Researcher: The target is the DUF1491 domain-containing protein from Methyloligella, and the binder is a nanobody, with each chain numbered straight through from its first residue.
Target: MTRLKSELWVRAYMWRLEGEGVPTVIVRRGNTEAGAIYILINRLDRTVRLFGPAPAGLAEAAGERSFVALFEGRFVPEIDANERLMREAEFDPDLWVVEAEDRAGRHFLEDWLADDAGF
Starting nanobody: QVQLVESGGGLVQAGGSLRLSCAASGFTSGPVYMRWYRQAPGKEREWVAAIIITIRYIYYADSVKGRFTISRDNAKNTVYLQMNSLKPEDTAVYYCNVITIGDDFSEEDYWGQGTQVTVSA

Predicted structure:
């Protein structure tokens, strides 16, 4: 079973968040087929939480995407997340960045978080 | 020629149940997003329930949570809305909506003709 194409996953994520009343925007479009996907959760207080692709050892089987929180899951200053994303894009120009705005900091990624076992 | 055919509407007493069906045919690409909307007389159309097929996610409007259930029969390419504990406020024309995404990533949006649901006190 093949992995869902990146653009299709991004559109589905944005539809889900729209249904929950959470605005989203594509900050950076990546490769439609296989681009890595990064999610920014903006609390509208100049801090964000950043999620990115899970490392291969944590990835889910069965062709589904998995995510991990960067910065140990903390909300960080927006500039720090943007610097991290710029470094990622230097080595992977095909990545996507999608931003959601929610004052409660909800990410809606529970079904795709990698099994972290406390990491 | 994409066709969406809703069925299962009718008259029911408050507290009763109905099951709506939306049979989809004619797609060259499979549906990726299927929704139920409703429109009561004199009101704007509102969404009711949705299934995002590509990520297998289901969600509902607050006004129907716990009472309505959306489901899909992949073999028959049919979406259902099971409506339990119906209230007079649920009286409306119910519409099926389907979105497809083509090979060029263009989005196409299809609507059925609607089926009337009437809930009497």
């Amino acid at each position: 079973m093949t992995r869902l194409k990146s653009e299709l996953w991004v559109r589905a994520y944005m539809w889900r968040l729209e249904g929950e009343g959470v605005p989203t925007v594509i900050v950076r479009r990546g490769n439609t087929e296989a681009g890595a996907i990064y999610i920014l959760i903006n609390r509208l207080d100049r801090t964000v939480r950043l999620f990115g692709p899970a490392p291969a050892g944590l990835a889910e089987a069965a062709g589904e995407r998995s995510f991990v929180a960067l910065f140990e899951g903390r909300f960080v200053p927006e500039i720090d997340a943007n610097e991290r994303l710029m470094r990622e894009a230097e080595f992977d120009p095909d990545l996507w960045v999608v931003e959601a705005e929610d004052r409660a900091g909800r990410h809606f990624l529970e079904d795709w978080l990698a099994d972290d076992a406390g990491f | 020629q994409v066709q969406l055919v809703e069925s299962g509407g009718g008259l029911v007493q408050a507290g009763g149940s109905l099951r709506l069906s939306c049979a989809a045919s004619g797609f060259t690409s499979g549906p990726v997003y299927m929704r139920w909307y409703r429109q009561a007389p004199g009101k704007e159309r509102e969404w009711v329930a949705a299934i995002i097929i590509t990520i297998r996610y289901i969600y509902y409007a607050d006004s129907v949570k716990g009472r309505f259930t959306i489901s899909r029969d992949n073999a028959k390419n049919t979406v259902y809305l099971q409506m339990n504990s119906l209230k007079p406020e649920d009286t409306a024309v119910y519409y099926c909506n389907v979105i497809t995404i083509g090979d060029d990533f263009s989005e196409e949006d299809y609507w059925g003709q609607g089926t009337q649901v009437t809930v009497s006190a």
Structures and binding effects alike are computed here, read from predicted complexes and how well their interfaces score; nothing is measured.

The first step is T54S/R56K, both in CDR2. T54 packs against the target's L4, and R56 forms a salt bridge with the target's E64. What happens?

Modeller: Predicted affinity is lower, so the starting design remains the baseline. The model doesn't settle on a trustworthy placement for the variant, which means its new contacts can't be read. K56 keeps the positive charge, so a likelier weak point is S54, which has lost the methyl group that T54 could offer to greasy L4. The two mutations aren't separated, though.

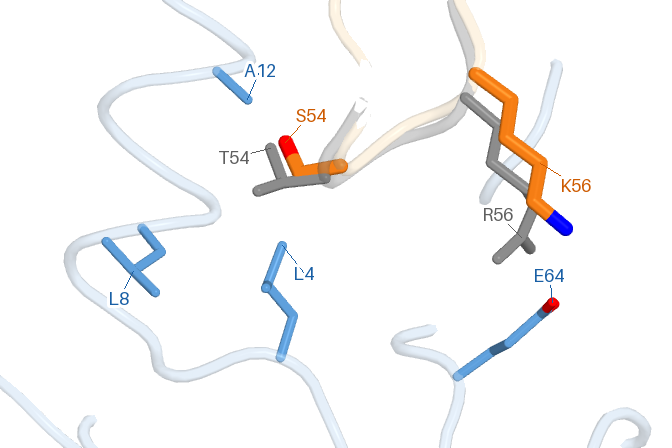
Close-up of T54S and R56K, old side chains gray and new ones orange, with the target's L4, L8, A12 and E64 in blue. Dashes in these pictures mark polar contacts in a single prediction; the text follows the consensus of the predictions, so the two can differ.

Researcher: Next is I55L/Y57L, also in CDR2. I55 sits against the target's A12 and W112. Y57 lies on R16 and hydrogen-bonds to E20.

Modeller: This pair comes out far behind in the prediction, and the baseline stands. Again there is no reliable pose to read. The old contacts don't explain so large a drop: L55 is as greasy as I55 and differs only in shape, while L57 gives up a polar group. Neither mutation can be singled out.

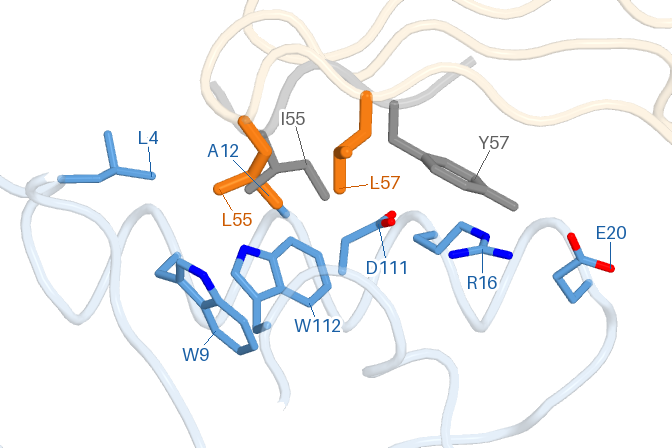
Close-up of I55L and Y57L, with the target's L4, W9, A12, R16, E20, D111 and W112.

Researcher: Now four together: I52Y/R56M in CDR2 and I99V/I101L in CDR3. I52 nestles among the target's A12, W15 and R16, and R56 pairs with E64. I99 rests on W15, while I101 touches L8, R11 and W15.

Modeller: The variant ranks far lower than the baseline, which is kept. Its placement is too uncertain to show what the new side chains touch. One possible cause is size at 52, where a broad aromatic ring replaces a compact aliphatic chain among three target residues. With four mutations at once, that stays a suspicion.

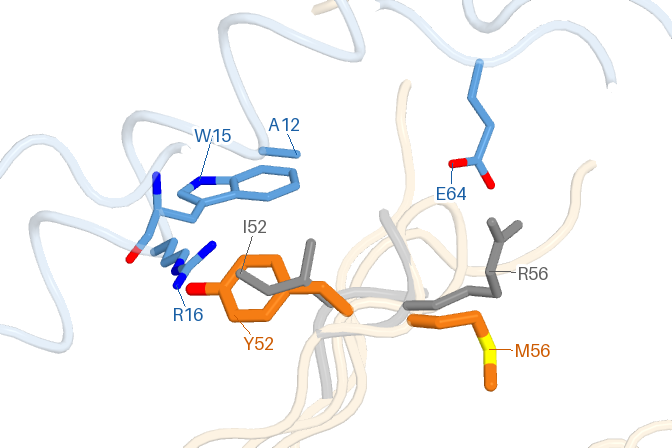
Close-up of I52Y and R56M, the variant laid onto the baseline's pose, with the target's A12, W15, R16 and E64.

Researcher: What about I52F/T54V/Y57N/I99A? I52 still lies against A12, W15 and R16, T54 against L4, and Y57 on R16 with its hydrogen bond to E20. I99 covers part of W15.

Modeller: Predicted affinity is much lower, and nothing is carried forward. No dependable interface emerges for the variant. A99 is probably one of the problems, since it leaves far less greasy surface to set against the target's W15, but the step doesn't isolate it.

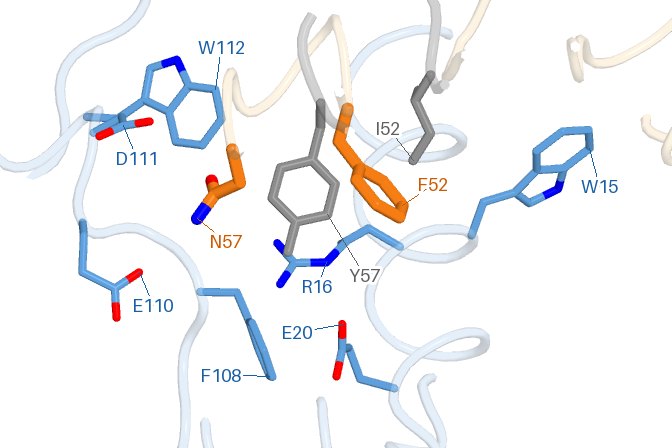
Close-up of I52F and Y57N, with the target's W15, R16, E20, F108, E110, D111 and W112.

Researcher: The next step is Y33N in CDR1, I55L/R56F in CDR2 and F105W in CDR3. Y33 packs on W15, I55 on A12 and W112, and R56 bridges to E64. F105 sits among the target's E7, L8 and T32, and its backbone hydrogen-bonds to R11.

Modeller: It falls far behind in the prediction, so the baseline is unchanged. The variant's contacts can't be trusted. W105 is bulkier than F105 and may not fit the same space between E7, L8 and T32. Any of the other three mutations could also contribute.

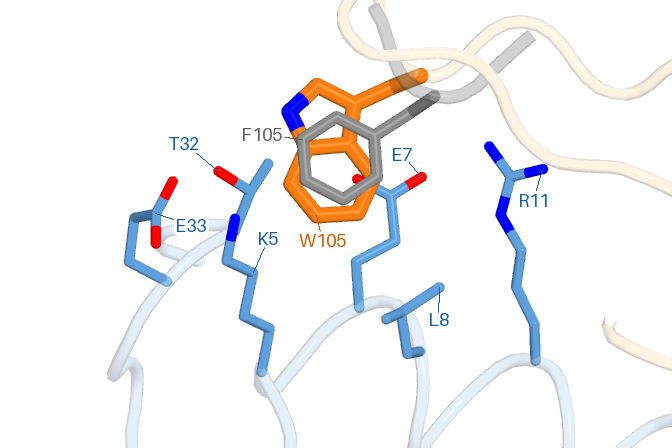
Close-up of F105W, with the target's K5, E7, L8, R11, T32 and E33.

Researcher: Then Y33K/I55V/R56I/Y59F. In the baseline, Y33 meets W15, I55 meets A12 and W112, R56 pairs with E64, and Y59, in CDR2, packs on G19.

Modeller: This one also ranks far lower, and the baseline holds. Without a confident pose, the reason has to come from the chemistry. K33 puts a charged group where an aromatic ring lay on the target's W15, probably a poor trade, though the blame may be shared.

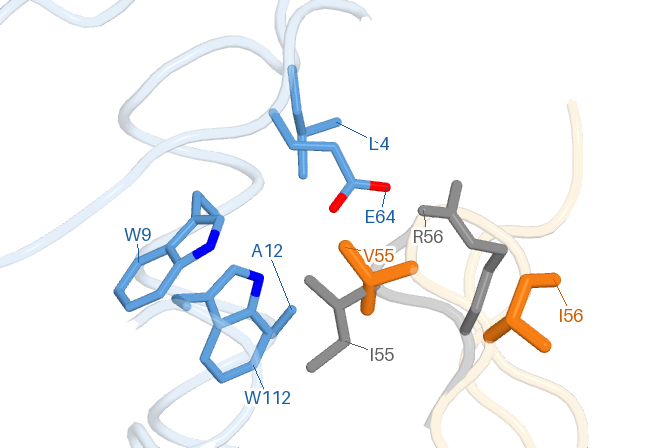
Close-up of I55V and R56I, the variant laid onto the baseline's pose, with the target's L4, W9, A12, E64 and W112.

Researcher: Consider I55R/F105Y. I55 is the residue against A12 and W112. F105 packs on E7, L8 and T32, with its backbone bonded to R11.

Modeller: Predicted affinity drops a long way, and both mutations are set aside. The model can't place this variant with confidence either. R55 brings a long, charged chain to a spot where a greasy one faced A12 and W112, which likely hurts. What Y105 does alone remains unknown.

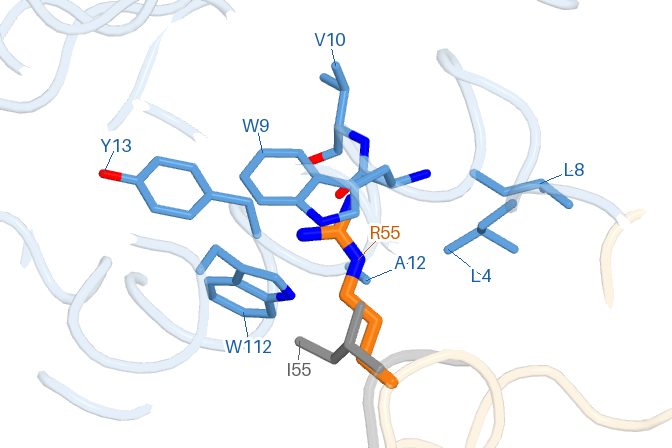
Close-up of I55R, the variant laid onto the baseline's pose, with the target's L4, L8, W9, V10, A12, Y13 and W112.

Researcher: How does Y59D/I101Y fare? Y59 packs on the target's G19, and I101 reaches L8, R11 and W15.

Modeller: Far behind the baseline in the prediction, so neither mutation is kept. The new contacts are unreadable. Y101 is larger than I101 and carries a polar hydroxyl, which may suit the space beside L8 and W15 badly. D59 changes just as drastically, and the pair isn't split.

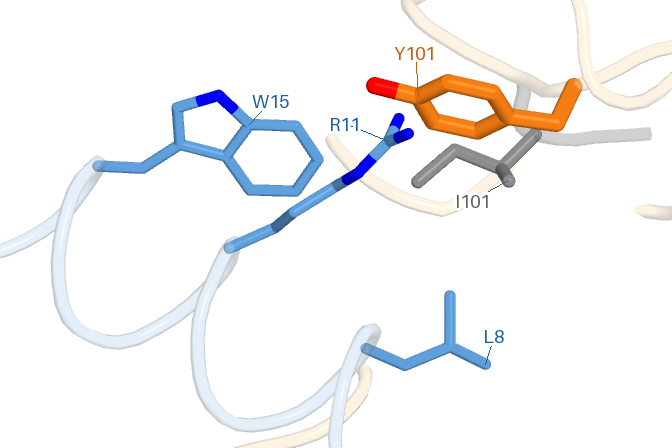
Close-up of I101Y, the variant laid onto the baseline's pose, with the target's L8, R11 and W15.

Researcher: The following step is Y33W/I55L/Y57N/Y59F. Y33 lies on W15, I55 on A12 and W112, and Y59 on G19. Y57 touches R16 and hydrogen-bonds to E20.

Modeller: The prediction puts it much lower, leaving the baseline as it was. No firm pose comes with it. W33 and F59 both stay aromatic and L55 stays greasy, so broad chemical type doesn't account for the size of the loss, and the contacts give no clear culprit.

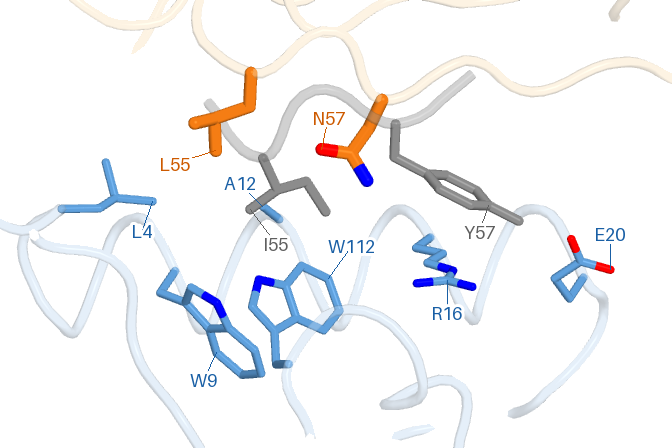
Close-up of I55L and Y57N, the variant laid onto the baseline's pose, with the target's L4, W9, A12, R16, E20 and W112.

Researcher: Next, Y33K/Y59T with F105Y/E107D in CDR3. Y33 covers W15, Y59 packs on G19, and F105 sits by E7, L8 and T32. E107 forms a salt bridge with the target's R11.

Modeller: It ranks far below the baseline, which carries on unaltered. The variant's interface isn't resolved well enough to describe. D107 keeps the negative charge but is one carbon shorter, so it may reach R11 less easily. That is only one candidate among four.

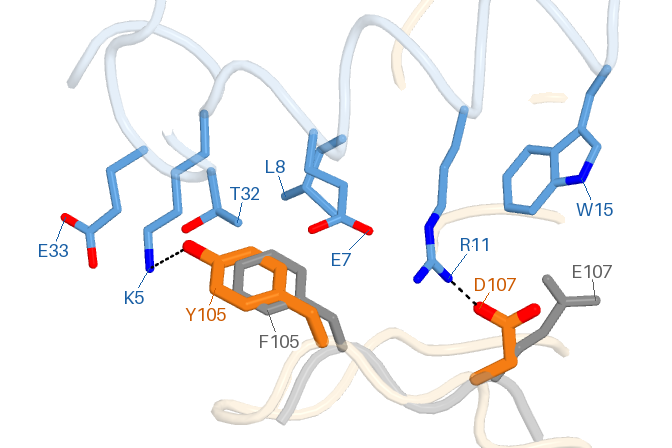
Close-up of F105Y and E107D, with the target's K5, E7, L8, R11, W15, T32 and E33.

Researcher: Now T54I in CDR2 with G102D in CDR3. T54 packs on the target's L4, while G102 has no steady contact with the target.

Modeller: Predicted affinity is higher, and T54I/G102D becomes the new baseline. I54 still packs on L4 and now also reaches L8 and A12, whereas D102 touches nothing steadily. The likely reason is that a larger, fully greasy side chain suits these greasy neighbors better than T54 did, although the two mutations came together.

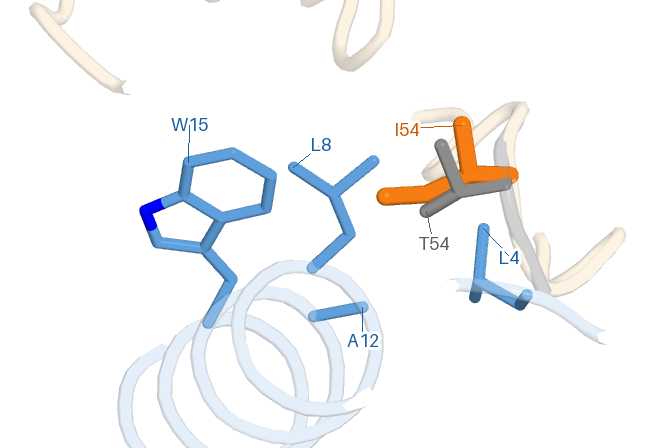
Close-up of T54I, with the target's L4, L8, A12 and W15.

Researcher: On that baseline, try R56D/I58T. R56 has its salt bridge with E64. I58, also in CDR2, has no steady target contact.

Modeller: There is essentially no change in the prediction, so the baseline stays put. D56 and T58 both lack steady target contacts. D56 has the same charge as E64 and can't replace the lost bridge, yet nothing is lost overall, which suggests the bridge matters little here.

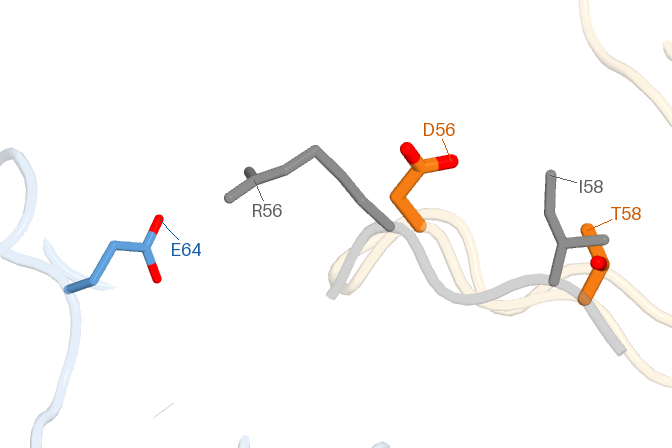
Close-up of R56D and I58T, with the target's E64.

Researcher: Next comes Y33W/Y57Q/Y59Q/E107Q. Y33 packs on W15, Y57 on R16 with a hydrogen bond to E20, and Y59 on G19. E107 bridges to R11.

Modeller: This variant lands far behind, and none of it is retained. Its pose is not reliable. Q107 has no charge with which to hold R11 in a salt bridge, a plausible part of the loss, but three other contact residues change as well.

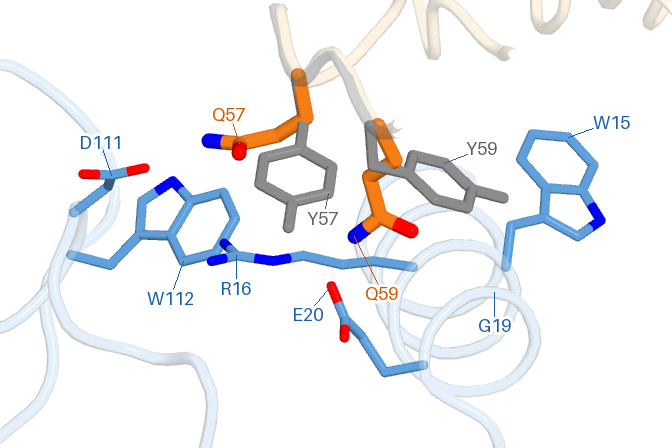
Close-up of Y59Q and Y57Q, the variant laid onto the baseline's pose, with the target's W15, R16, G19, E20, D111 and W112.

Researcher: What does Y33I/I52T/I54L/F105Y do? Y33 rests on W15, I52 on A12, W15 and R16, and I54 on L4, L8 and A12. F105 now packs on K5 as well as E7, L8 and T32, and keeps its backbone bond to R11.

Modeller: Predicted affinity is far lower, so the baseline keeps I54 and the rest. The new contacts can't be read with confidence. T52 is smaller and more polar than I52, which probably weakens the greasy packing against A12 and W15. The other three mutations blur the picture.

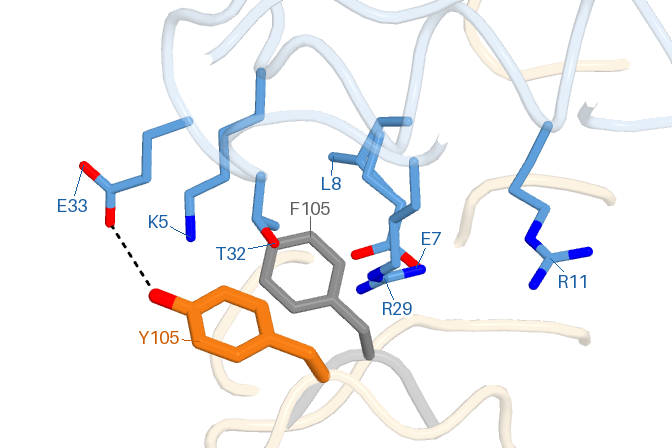
Close-up of F105Y, with the target's K5, E7, L8, R11, R29, T32 and E33.

Researcher: Then Y57A/I58T/Y59I in CDR2 and E108Y in CDR3. Y57 packs on R16 and hydrogen-bonds to E20, and Y59 packs on G19. I58 and E108 make no steady target contact.

Modeller: It comes out ahead in the prediction, and all four mutations join the baseline. A57 loses its steady contacts, while I59 now packs on R16 and E20. T58 and Y108 still touch nothing steadily. Perhaps the smaller side chains let the loop sit better, with I59 making up for some of what Y57 gave up, but the gain belongs to the group.

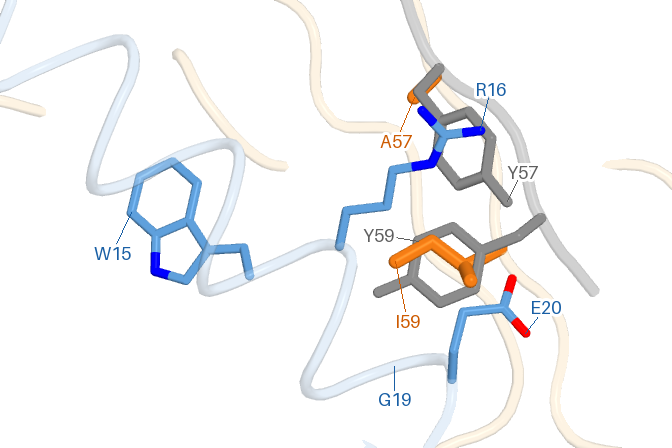
Close-up of Y59I and Y57A, with the target's W15, R16, G19 and E20.

Researcher: From there, take S29D/Y33M in CDR1, R56D in CDR2 and I99L in CDR3. S29 has no steady target contact, Y33 and I99 both pack on W15, and R56 bridges to E64.

Modeller: The variant ranks higher, and its four mutations are carried forward. M33 and L99 both stay on W15, while D29 and D56 have no steady contact. Away from the mutated positions, the binder's framework residue K65 gains a salt bridge with the target's E20. That pairing of opposite charges may help, but no single mutation can claim the gain.

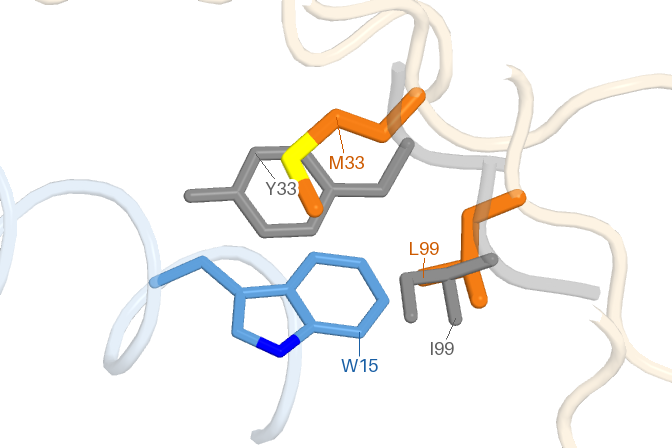
Close-up of Y33M and I99L, with the target's W15.

Researcher: Which design is best overall, then?

Modeller: The one from that step. It carries S29D/Y33M/T54I/R56D/Y57A/I58T/Y59I/I99L/G102D/E108Y, and its predicted affinity is far higher than the starting design's, with a confident modelled interface.
Best design: QVQLVESGGGLVQAGGSLRLSCAASGFTDGPVMMRWYRQAPGKEREWVAAIIIIIDATIYADSVKGRFTISRDNAKNTVYLQMNSLKPEDTAVYYCNVLTIDDDFSEYDYWGQGTQVTVSA

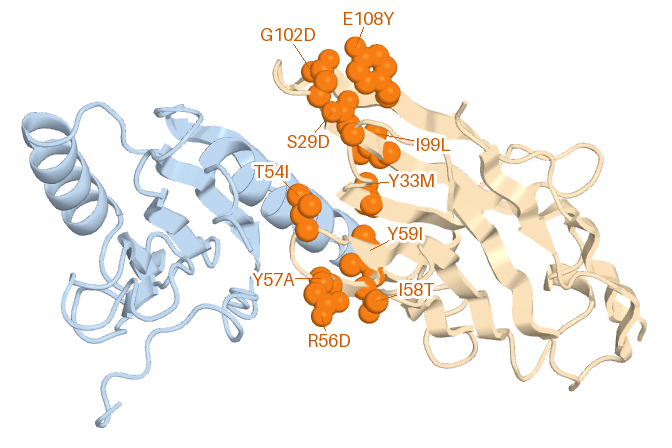
The whole final complex, target pale blue and binder pale orange, with the side chains that differ from the start shown as orange spheres.

Researcher: What does this target want from a binder?

Modeller: The predictions favor a greasy surface laid along the target's helix, around L8, A12 and W15, with L4 beside it and W112 at one edge. Binder residues I52, I54, I55 and I101 supply much of it. Every replacement tried at 52, 55 and 101 sits in a variant that ranks far lower, so keeping isoleucine there is the safer choice, though none was tested alone. At 54, greasy bulk looks better than a small polar residue.

W15 also needs cover from V32, which was never varied, and from positions 33 and 99. M33 and L99 appear in the best design, while N or K at 33 and the shorter V or A at 99 appear only in losing ones.

In CDR3, keep F105, since both W and Y accompany large losses, and keep E107, whose charge and length suit R11. Around R16, G19 and E20, A57 and I59 work as part of a winning group, and K65 adds a matching charge for E20. The R56 bridge to E64 seems dispensable.

What to avoid, on this evidence, is charge or extra polarity against the greasy patch, and oversized rings at 52 or 101. Since most mutations came in groups, these remain leanings of the predictions, and whether any of the designs binds is unknown.